Client: My starting design is a nanobody against a bacterial acetyltransferase.

The nanobody: QVQLVESGGGSVQAGGSLRLSCAASGRTSGIAIMAWFRQAPGKERENVAVIALRTGDTYYAESVKGRFTISRDNAKNTVYLQMNSLKPEDTAVYYCAAYLVYGTSGGGPIPTMYWGQGTQVTVSS

The target: MKREPNEIEPHEIAEAVRQACIAAALAAYEDAGMNGLCHEGRWECSVDAMRALNVGAIVEQIENKRTSN

Predicted complex (target, then binder):
Amino acid sequence: MKREPNEIEPHEIAEAVRQACIAAALAAYEDAGMNGLCHEGRWECSVDAMRALNVGAIVEQIENKRTSN
Amino acid sequence: QVQLVESGGGSVQAGGSLRLSCAASGRTSGIAIMAWFRQAPGKERENVAVIALRTGDTYYAESVKGRFTISRDNAKNTVYLQMNSLKPEDTAVYYCAAYLVYGTSGGGPIPTMYWGQGTQVTVSS
């Protein structure tokens, strides 16, 4: 099975999304805490931040990196 | 943008009850949680109740547990704080808050907390 030379590997997308989820959750938890929310509220904000990720933007960043080689 | 408008504040004798309302308008479909905070003169703002809008799960500060109940009206994007067995130490300005996360073109989500104007609750002995 051959893949187009400039196609994004599935593993690259998966790893980028995983890293984005972790970063979004940590940032939201810290931000909610600075606003005074209880820990359970911070958890809810963290989950929502992961849900709100712009996956299209992540793919776009990967494509831009590949085209700049 | 989200706008929050509180109502229902007022004066009541100790042992009494009040119900606060917070109506959300604007881009309400993305709100993750809504919460009630209070601030008494000379004190730090305190988170007293949280409701997760996706699940309906609720959380309370120890100082109000068993006396206050946060709930929502799904039809109106409105949350309530039912305050029973009120004490003079519950006297404060009560604020409604909503948490929403926006995605950006250049990065990850931007968390945003929106606040209402506040409503005064006064409990006399």
């Amino acid at each position: 099975m051959k893949r187009e030379p400039n196609e994004i590997e599935p593993h690259e997308i998966a790893e980028a999304v995983r890293q984005a989820c972790i970063a979004a959750a940590l940032a939201a938890y810290e931000d909610a805490g600075m606003n005074g929310l209880c820990h359970e509220g911070r958890w809810e904000c963290s989950v929502d931040a992961m849900r709100a990720l712009n996956v299209g933007a992540i793919v776009e960043q990967i494509e831009n990196k590949r085209t700049s080689n | 943008q989200v706008q929050l408008v509180e109502s229902g504040g007022g004066s009541v004798q100790a042992g009494g009850s009040l119900r606060l309302s917070c109506a959300a308008s604007g881009r309400t479909s993305g709100i993750a949680i809504m919460a009630w905070f209070r601030q008494a003169p000379g004190k730090e703002r305190e988170n007293v109740a949280v409701i997760a809008l996706r699940t309906g799960d609720t959380y309370y500060a120890e100082s109000v547990k068993g006396r206050f109940t946060i709930s929502r009206d799904n039809a109106k994007n409105t949350v309530y704080l039912q305050m029973n067995s009120l004490k003079p130490e519950d006297t404060a300005v009560y604020y409604c808050a909503a948490y929403l996360v926006y995605g950006t073109s250049g990065g990850g989500p931007i968390p945003t907390m929106y606040w209402g104007q506040g409503t005064q609750v006064t409990v006399s002995s």

How does it sit?

Consultant: It lies against a mostly helical surface. Numbering each chain sequentially, its CDR3 covers target Ala24, Cys45, Ala49 and Leu53, its CDR2 faces target Glu40, Glu44 and Arg51, and its framework meets the target loop around Leu37. All structures and binding outcomes here come from computation, not measurement.

Client: Binder Val50 grazes target Leu37, Cys38 and Gly41, while binder Arg54 rests against the like-charged target Arg51. What is the expected outcome of V50Y with R54Y?

Consultant: Probably greatly diminished binding. The mutant has no reliably modelled position on the target, so contacts cannot explain the loss or assign it to either substitution.

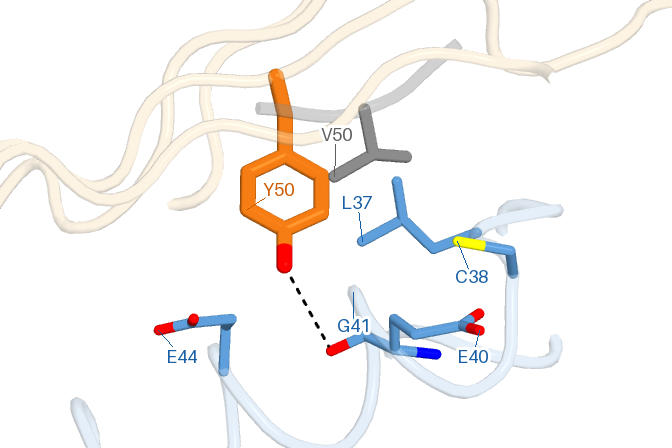
V50Y near target Leu37, Cys38, Glu40, Gly41 and Glu44, with the old side chain gray, the new one orange and target residues blue. Throughout, dashed lines are the polar contacts of just the one model drawn; the text counts only contacts that most of the models share.

Client: In CDR3, Pro111 touches target Asp31. Would you estimate that P111L improves, impairs or maintains binding?

Consultant: It likely improves binding, and this mutant becomes the template for further substitutions. Leu111 lies against target Ala27 and Ala28, whose small nonpolar side chains plausibly leave room for leucine. Elsewhere, binder Arg54 gains a salt bridge to target Asp48, and the CDR3 backbone gains hydrogen bonds to target Asn54.

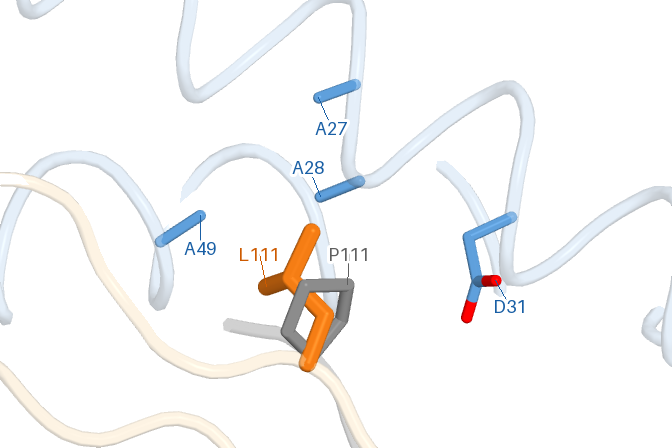
P111L with target Ala27, Ala28, Asp31 and Ala49.

Client: CDR3's Tyr99 hydrogen-bonds to target Asp31 and contacts target Ala32 and Cys45. What consequence does Y99F have?

Consultant: Predicted binding becomes weaker. Phe99 contacts target Ala32, Asn35, Leu37 and Cys45, but has no hydroxyl to offer Asp31. Losing that bond may be the cost in this template.

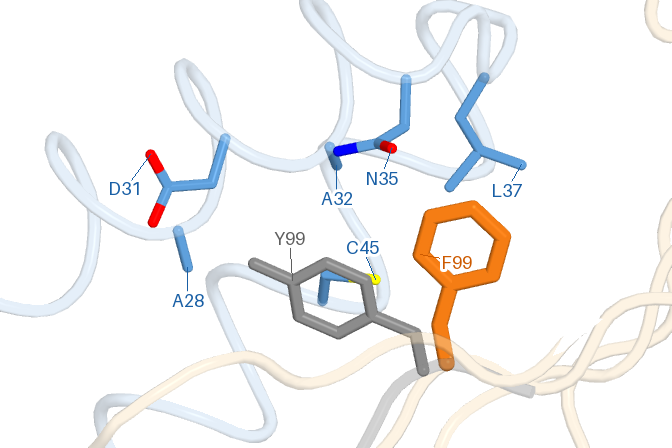
Y99F with target Asp31, Ala32, Asn35, Leu37 and Cys45.

Client: CDR2's Tyr59 lies against target Glu40 and Glu44, hydrogen-bonding to the latter. What is the net effect of Y59S?

Consultant: A net loss in predicted binding. Ser59 hydrogen-bonds to target Glu40 instead, and seems too short to replace the ring's contact with Glu44.

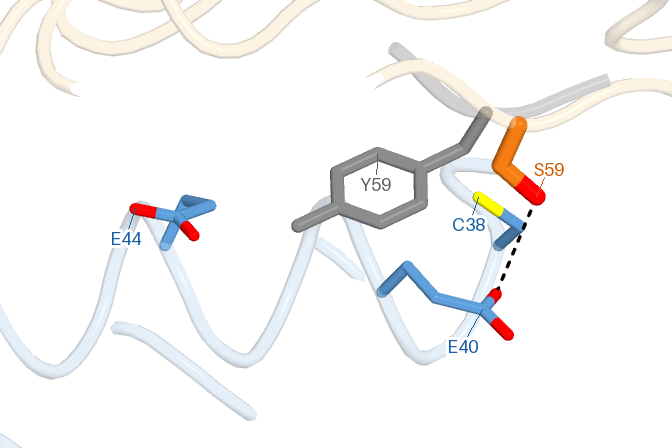
Y59S with target Cys38, Glu40 and Glu44.

Client: What outcome is expected from V50M, given binder Val50's faint contact with target Leu37, Cys38 and Gly41?

Consultant: Probably diminished binding. Met50 presses against target Cys38, Glu40 and Gly41, but binder Tyr59 loses target Glu44 and binder Asn47 loses target Leu37. The extra bulk appears to displace useful neighbours.

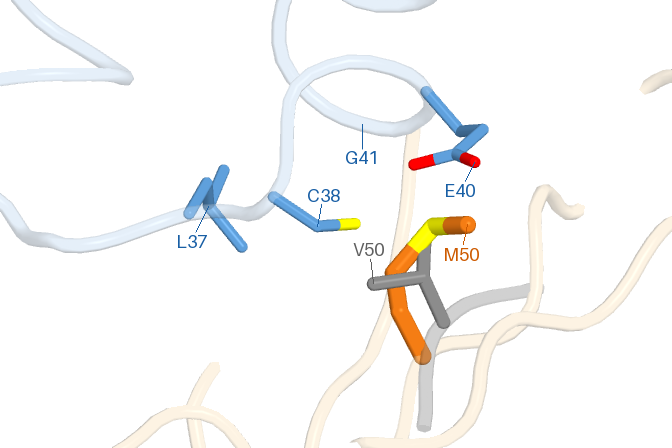
V50M with target Leu37, Cys38, Glu40 and Gly41.

Client: CDR2's Asp57 sits near target Glu44, another negative charge. Does D57E improve, impair or maintain binding?

Consultant: It likely maintains binding, and the template keeps Asp57. Glu57 only brushes target Glu44, so an exchange that preserves the charge presumably matters little.

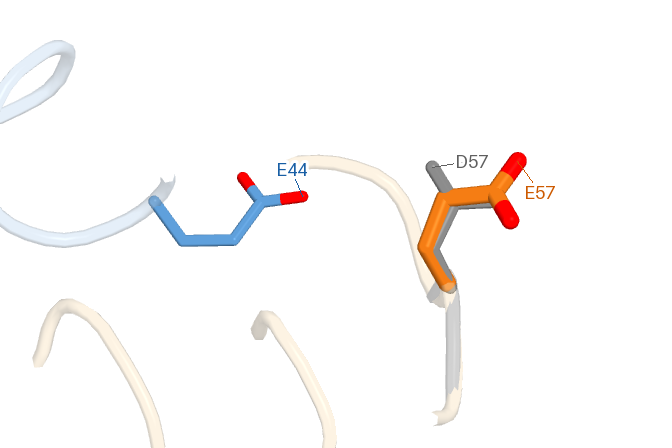
D57E with target Glu44.

Client: Binder Tyr99 contacts target Asp31, Ala32 and Cys45, and CDR3's Pro109 contacts target Ala24 and Ala49. What follows from combining Y99F and P109V?

Consultant: Predicted binding becomes stronger, and both join P111L in the template. Phe99 keeps those neighbours without the hydrogen bond, while Val109 meets target Ala24 and Leu53. Since Y99F alone fares worse, P109V makes the difference, perhaps because branched valine fits this nonpolar patch well enough to outweigh some lost CDR3 backbone hydrogen bonds. Whether Phe99 helps alongside it is unknown.

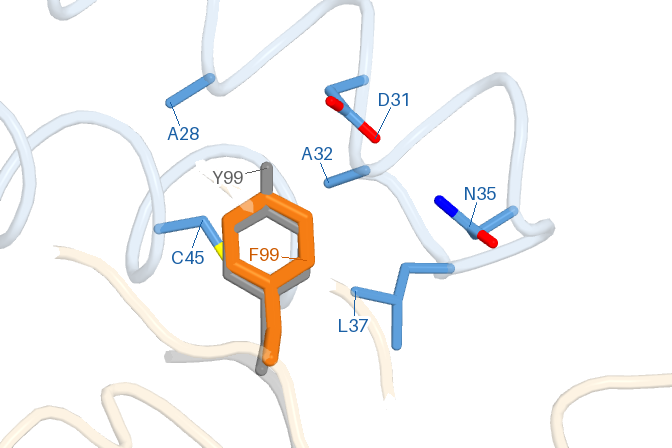
Y99F in the double mutant, with target Asp31, Ala32 and Cys45.

Client: In CDR1, binder Ala32 touches target Asp48. What is the net effect of adding A32S to the template?

Consultant: Essentially none is predicted, so alanine stays. Ser32 adds a hydrogen bond to target Asp48, which may merely replace bonds both groups make with water.

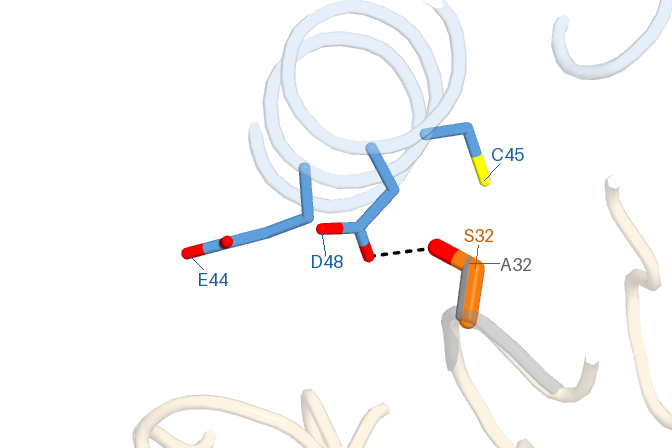
A32S with target Glu44, Cys45 and Asp48.

Client: CDR3's Met113 rests on target Asn35 and Leu37. What should I expect from M113K?

Consultant: Probably diminished binding. Lys113 keeps target Asn35 and forms a salt bridge with Asp31, but leaves Leu37. The charge pair apparently cannot repay the lost nonpolar contact and the shifts at binder Phe99 and Leu111.

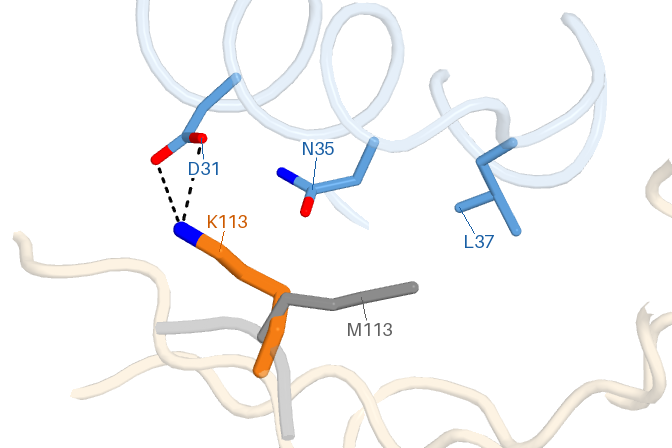
M113K with target Asp31, Asn35 and Leu37.

Client: CDR3's Gly108 skims target Leu53, and its Leu111 covers target Ala27, Ala28 and Asp31. What is your estimate for G108F with L111I?

Consultant: The pair likely impairs binding. Phe108 still hardly reaches target Leu53, and Ile111 keeps only target Ala28. Isoleucine's branching near the backbone may fit this helix less well, though neither substitution is isolated.

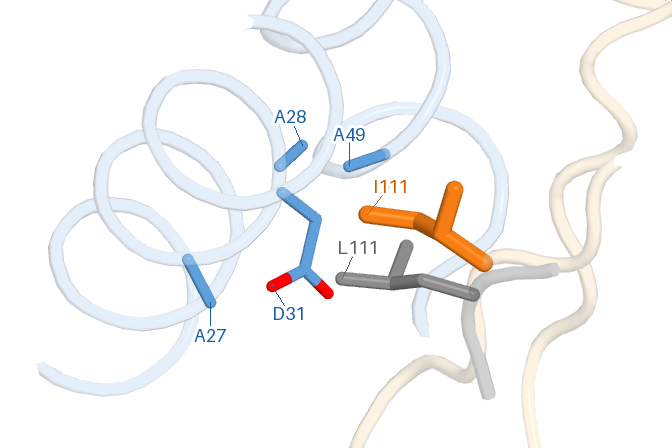
L111I with target Ala27, Ala28, Asp31 and Ala49.

Client: Binder Arg54 pairs with target Asp48 but lies against the positive target Arg51. What consequence does R54M have?

Consultant: Modelled binding becomes weaker. Met54 still touches target Arg51 but cannot form the salt bridge, suggesting that attraction to Asp48 outweighs the nearby repulsion.

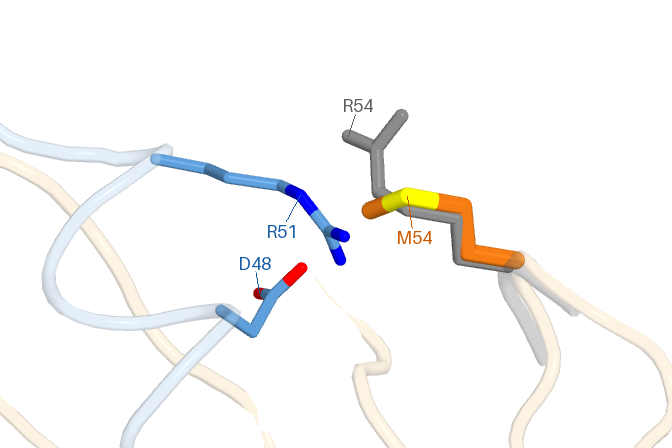
R54M with target Asp48 and Arg51.

Client: CDR1's Ile31 has no lasting target contact, and CDR2's Ala52 touches target Glu44. What is the net effect of I31L with A52R?

Consultant: A large net loss in predicted binding. Leu31 makes no lasting contact either. Arg52 forms salt bridges with target Glu44 and Asp48 but approaches target Arg51, and binder Tyr59 loses its packing against Glu44. Crowding and repulsion could be responsible, although I31L cannot be excluded.

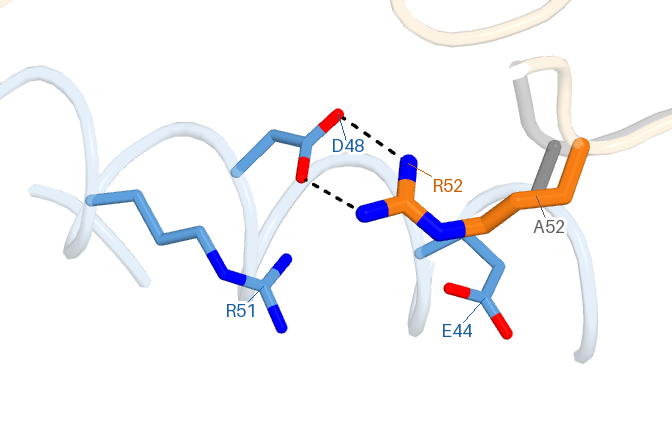
A52R with target Glu44, Asp48 and Arg51.

Client: CDR3's Thr104 just brushes target Asn54 and Ala57. What is the expected outcome of T104D?

Consultant: Probably unchanged binding, so threonine stays. Asp104 remains equally peripheral, which presumably gives its charge little to act on.

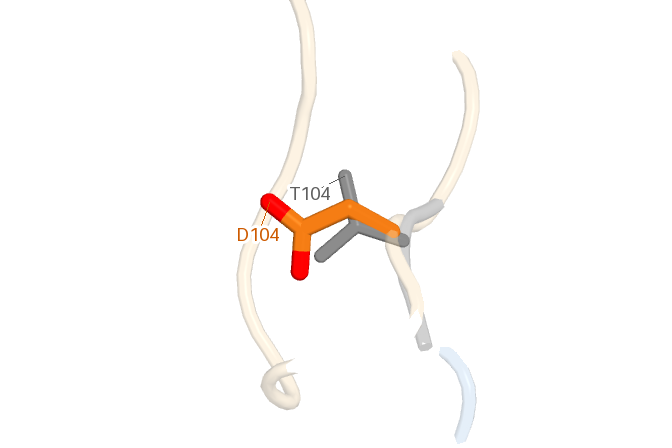
T104D, with no target residue close enough to draw.

Client: Binder Phe99 sits against target Asp31, Ala32 and Cys45, while CDR3's Gly107 skims target Ala20, Leu53, Asn54, Ala57 and Ile58. Does F99P with G107D improve, impair or maintain binding?

Consultant: It likely impairs binding. Pro99 contacts target Leu37 and Cys45, Asp107 meets target Ile58, and binder Arg54 loses its salt bridge. Both substitutions restrict the backbone, so either might reshape CDR3.

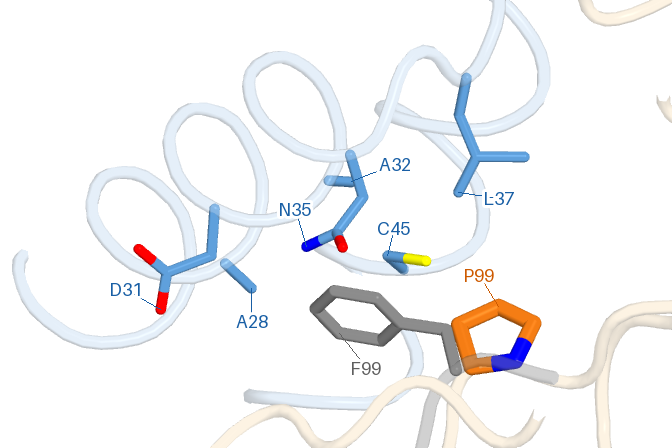
F99P with target Asp31, Ala32, Leu37 and Cys45.

Client: Binder Val50 lightly touches target Leu37, Cys38 and Gly41, and binder Met113 contacts target Asn35 and Leu37. What does V50Y with M113L do?

Consultant: Predicted binding becomes much weaker. Tyr50 meets target Glu40 and hydrogen-bonds to the target's Gly41 backbone, while Leu113 retains only target Asn35. Binder Asn47 loses its hold on target Leu37 and Cys38. Crowding at position 50 would agree with V50M, but M113L may contribute.

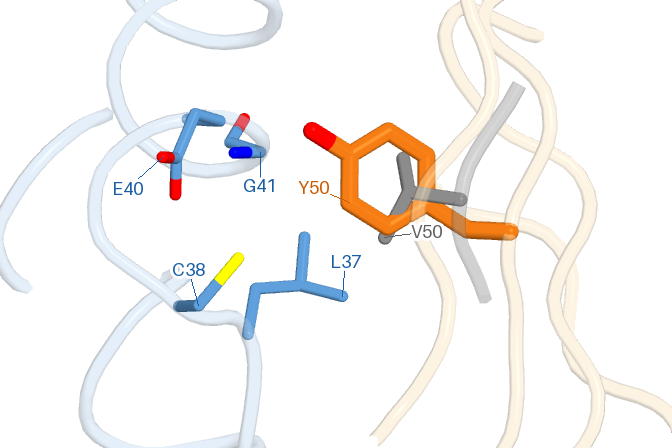
V50Y with target Leu37, Cys38, Glu40 and Gly41.

Client: Binder Tyr59 contacts target Glu40 and Glu44, and binder Phe99 contacts target Asp31, Ala32 and Cys45. What is the net effect of Y59T with F99G?

Consultant: A large predicted loss. Thr59 touches target Cys38 and Glu40 but misses Glu44, and Gly99 makes no consistent contact. Removing both rings probably leaves the interface poorly filled, though their shares cannot be separated.

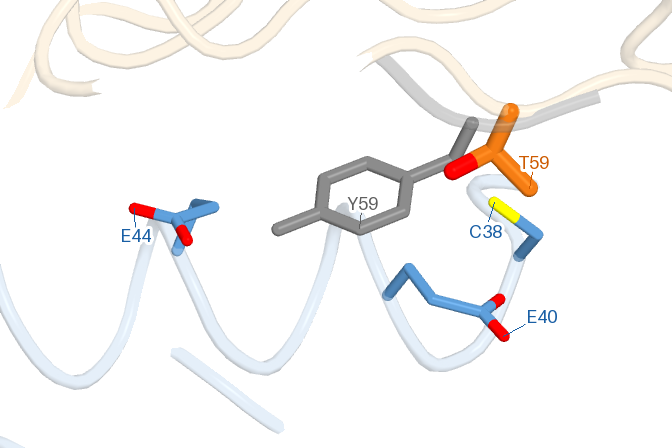
Y59T with target Cys38, Glu40 and Glu44.

Client: Binder Phe99 has those same contacts, and CDR3's Gly106 grazes target Gln61. What do you expect from F99L with G106N?

Consultant: Probably greatly diminished binding. Leu99 keeps target Ala32 and Cys45 but loses Asp31, while Asn106 makes a backbone hydrogen bond to target Gln61. Losing the flat ring or glycine's flexibility may matter, but these modest contact changes do not explain so large a drop.

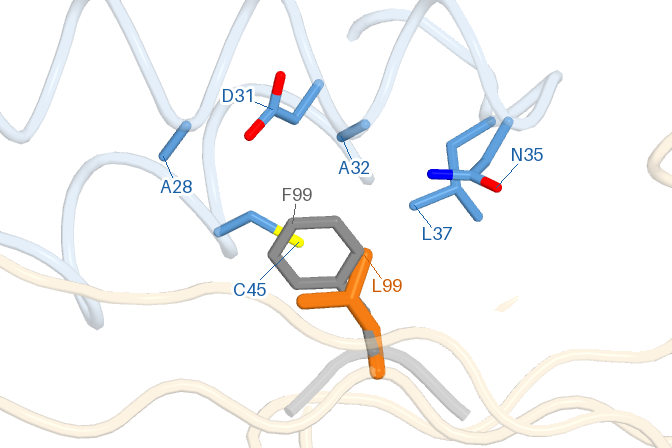
F99L with target Asp31, Ala32 and Cys45.

Client: Binder Tyr59 lies along target Glu40 and hydrogen-bonds to target Glu44. How would you estimate the effect of Y59N?

Consultant: It likely impairs binding severely. Asn59 touches target Cys38 and hydrogen-bonds to Glu40. Like serine and threonine, it misses target Glu44, suggesting that polarity cannot replace tyrosine's reach and broad ring.

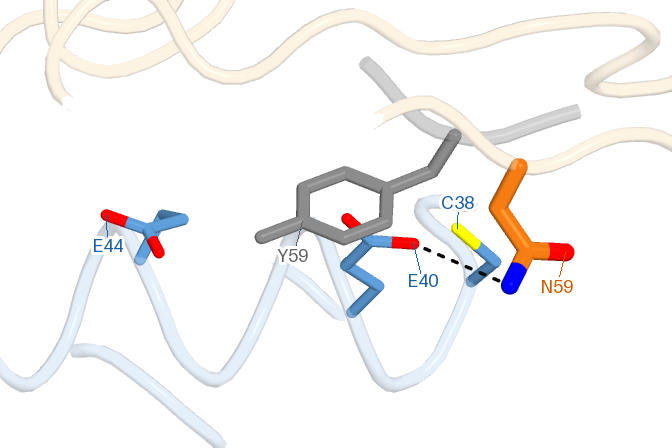
Y59N with target Cys38, Glu40 and Glu44.

Client: Which design comes out best overall?

Consultant: The template carrying Y99F, P109V and P111L. Its predicted binding is far better than the starting design's, and its interface is modelled with confidence.

Its sequence: QVQLVESGGGSVQAGGSLRLSCAASGRTSGIAIMAWFRQAPGKERENVAVIALRTGDTYYAESVKGRFTISRDNAKNTVYLQMNSLKPEDTAVYYCAAFLVYGTSGGGVILTMYWGQGTQVTVSS

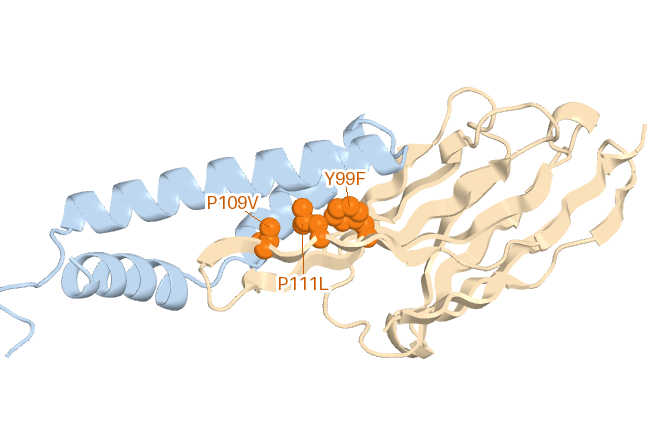
The final complex, with the target pale blue, the binder pale orange and the side chains changed by Y99F, P109V and P111L as orange spheres.

Client: What does this target want from a binder?

Consultant: The predictions favor nonpolar CDR3 side chains fitted to its alanine-rich surface: Leu111 on target Ala27 and Ala28, and Val109 on target Ala24 and Leu53. They also favor an aromatic ring at binder position 99, over target Ala32 and Cys45, and keeping target Leu37 covered by binder Ile33, Phe37, Asn47 and Met113. On the acidic patch, they favor long side chains with polar tips, with binder Tyr59 reaching target Glu44 and binder Arg54 pairing with target Asp48.

They argue against bulk at binder position 50, short side chains at 59 and lysine at 113. Arginine at 52 and removal of the ring at 99 also look unfavorable, though that evidence comes only from double mutants. Above all, they discourage adding a hydrogen bond or salt bridge at the expense of existing packing.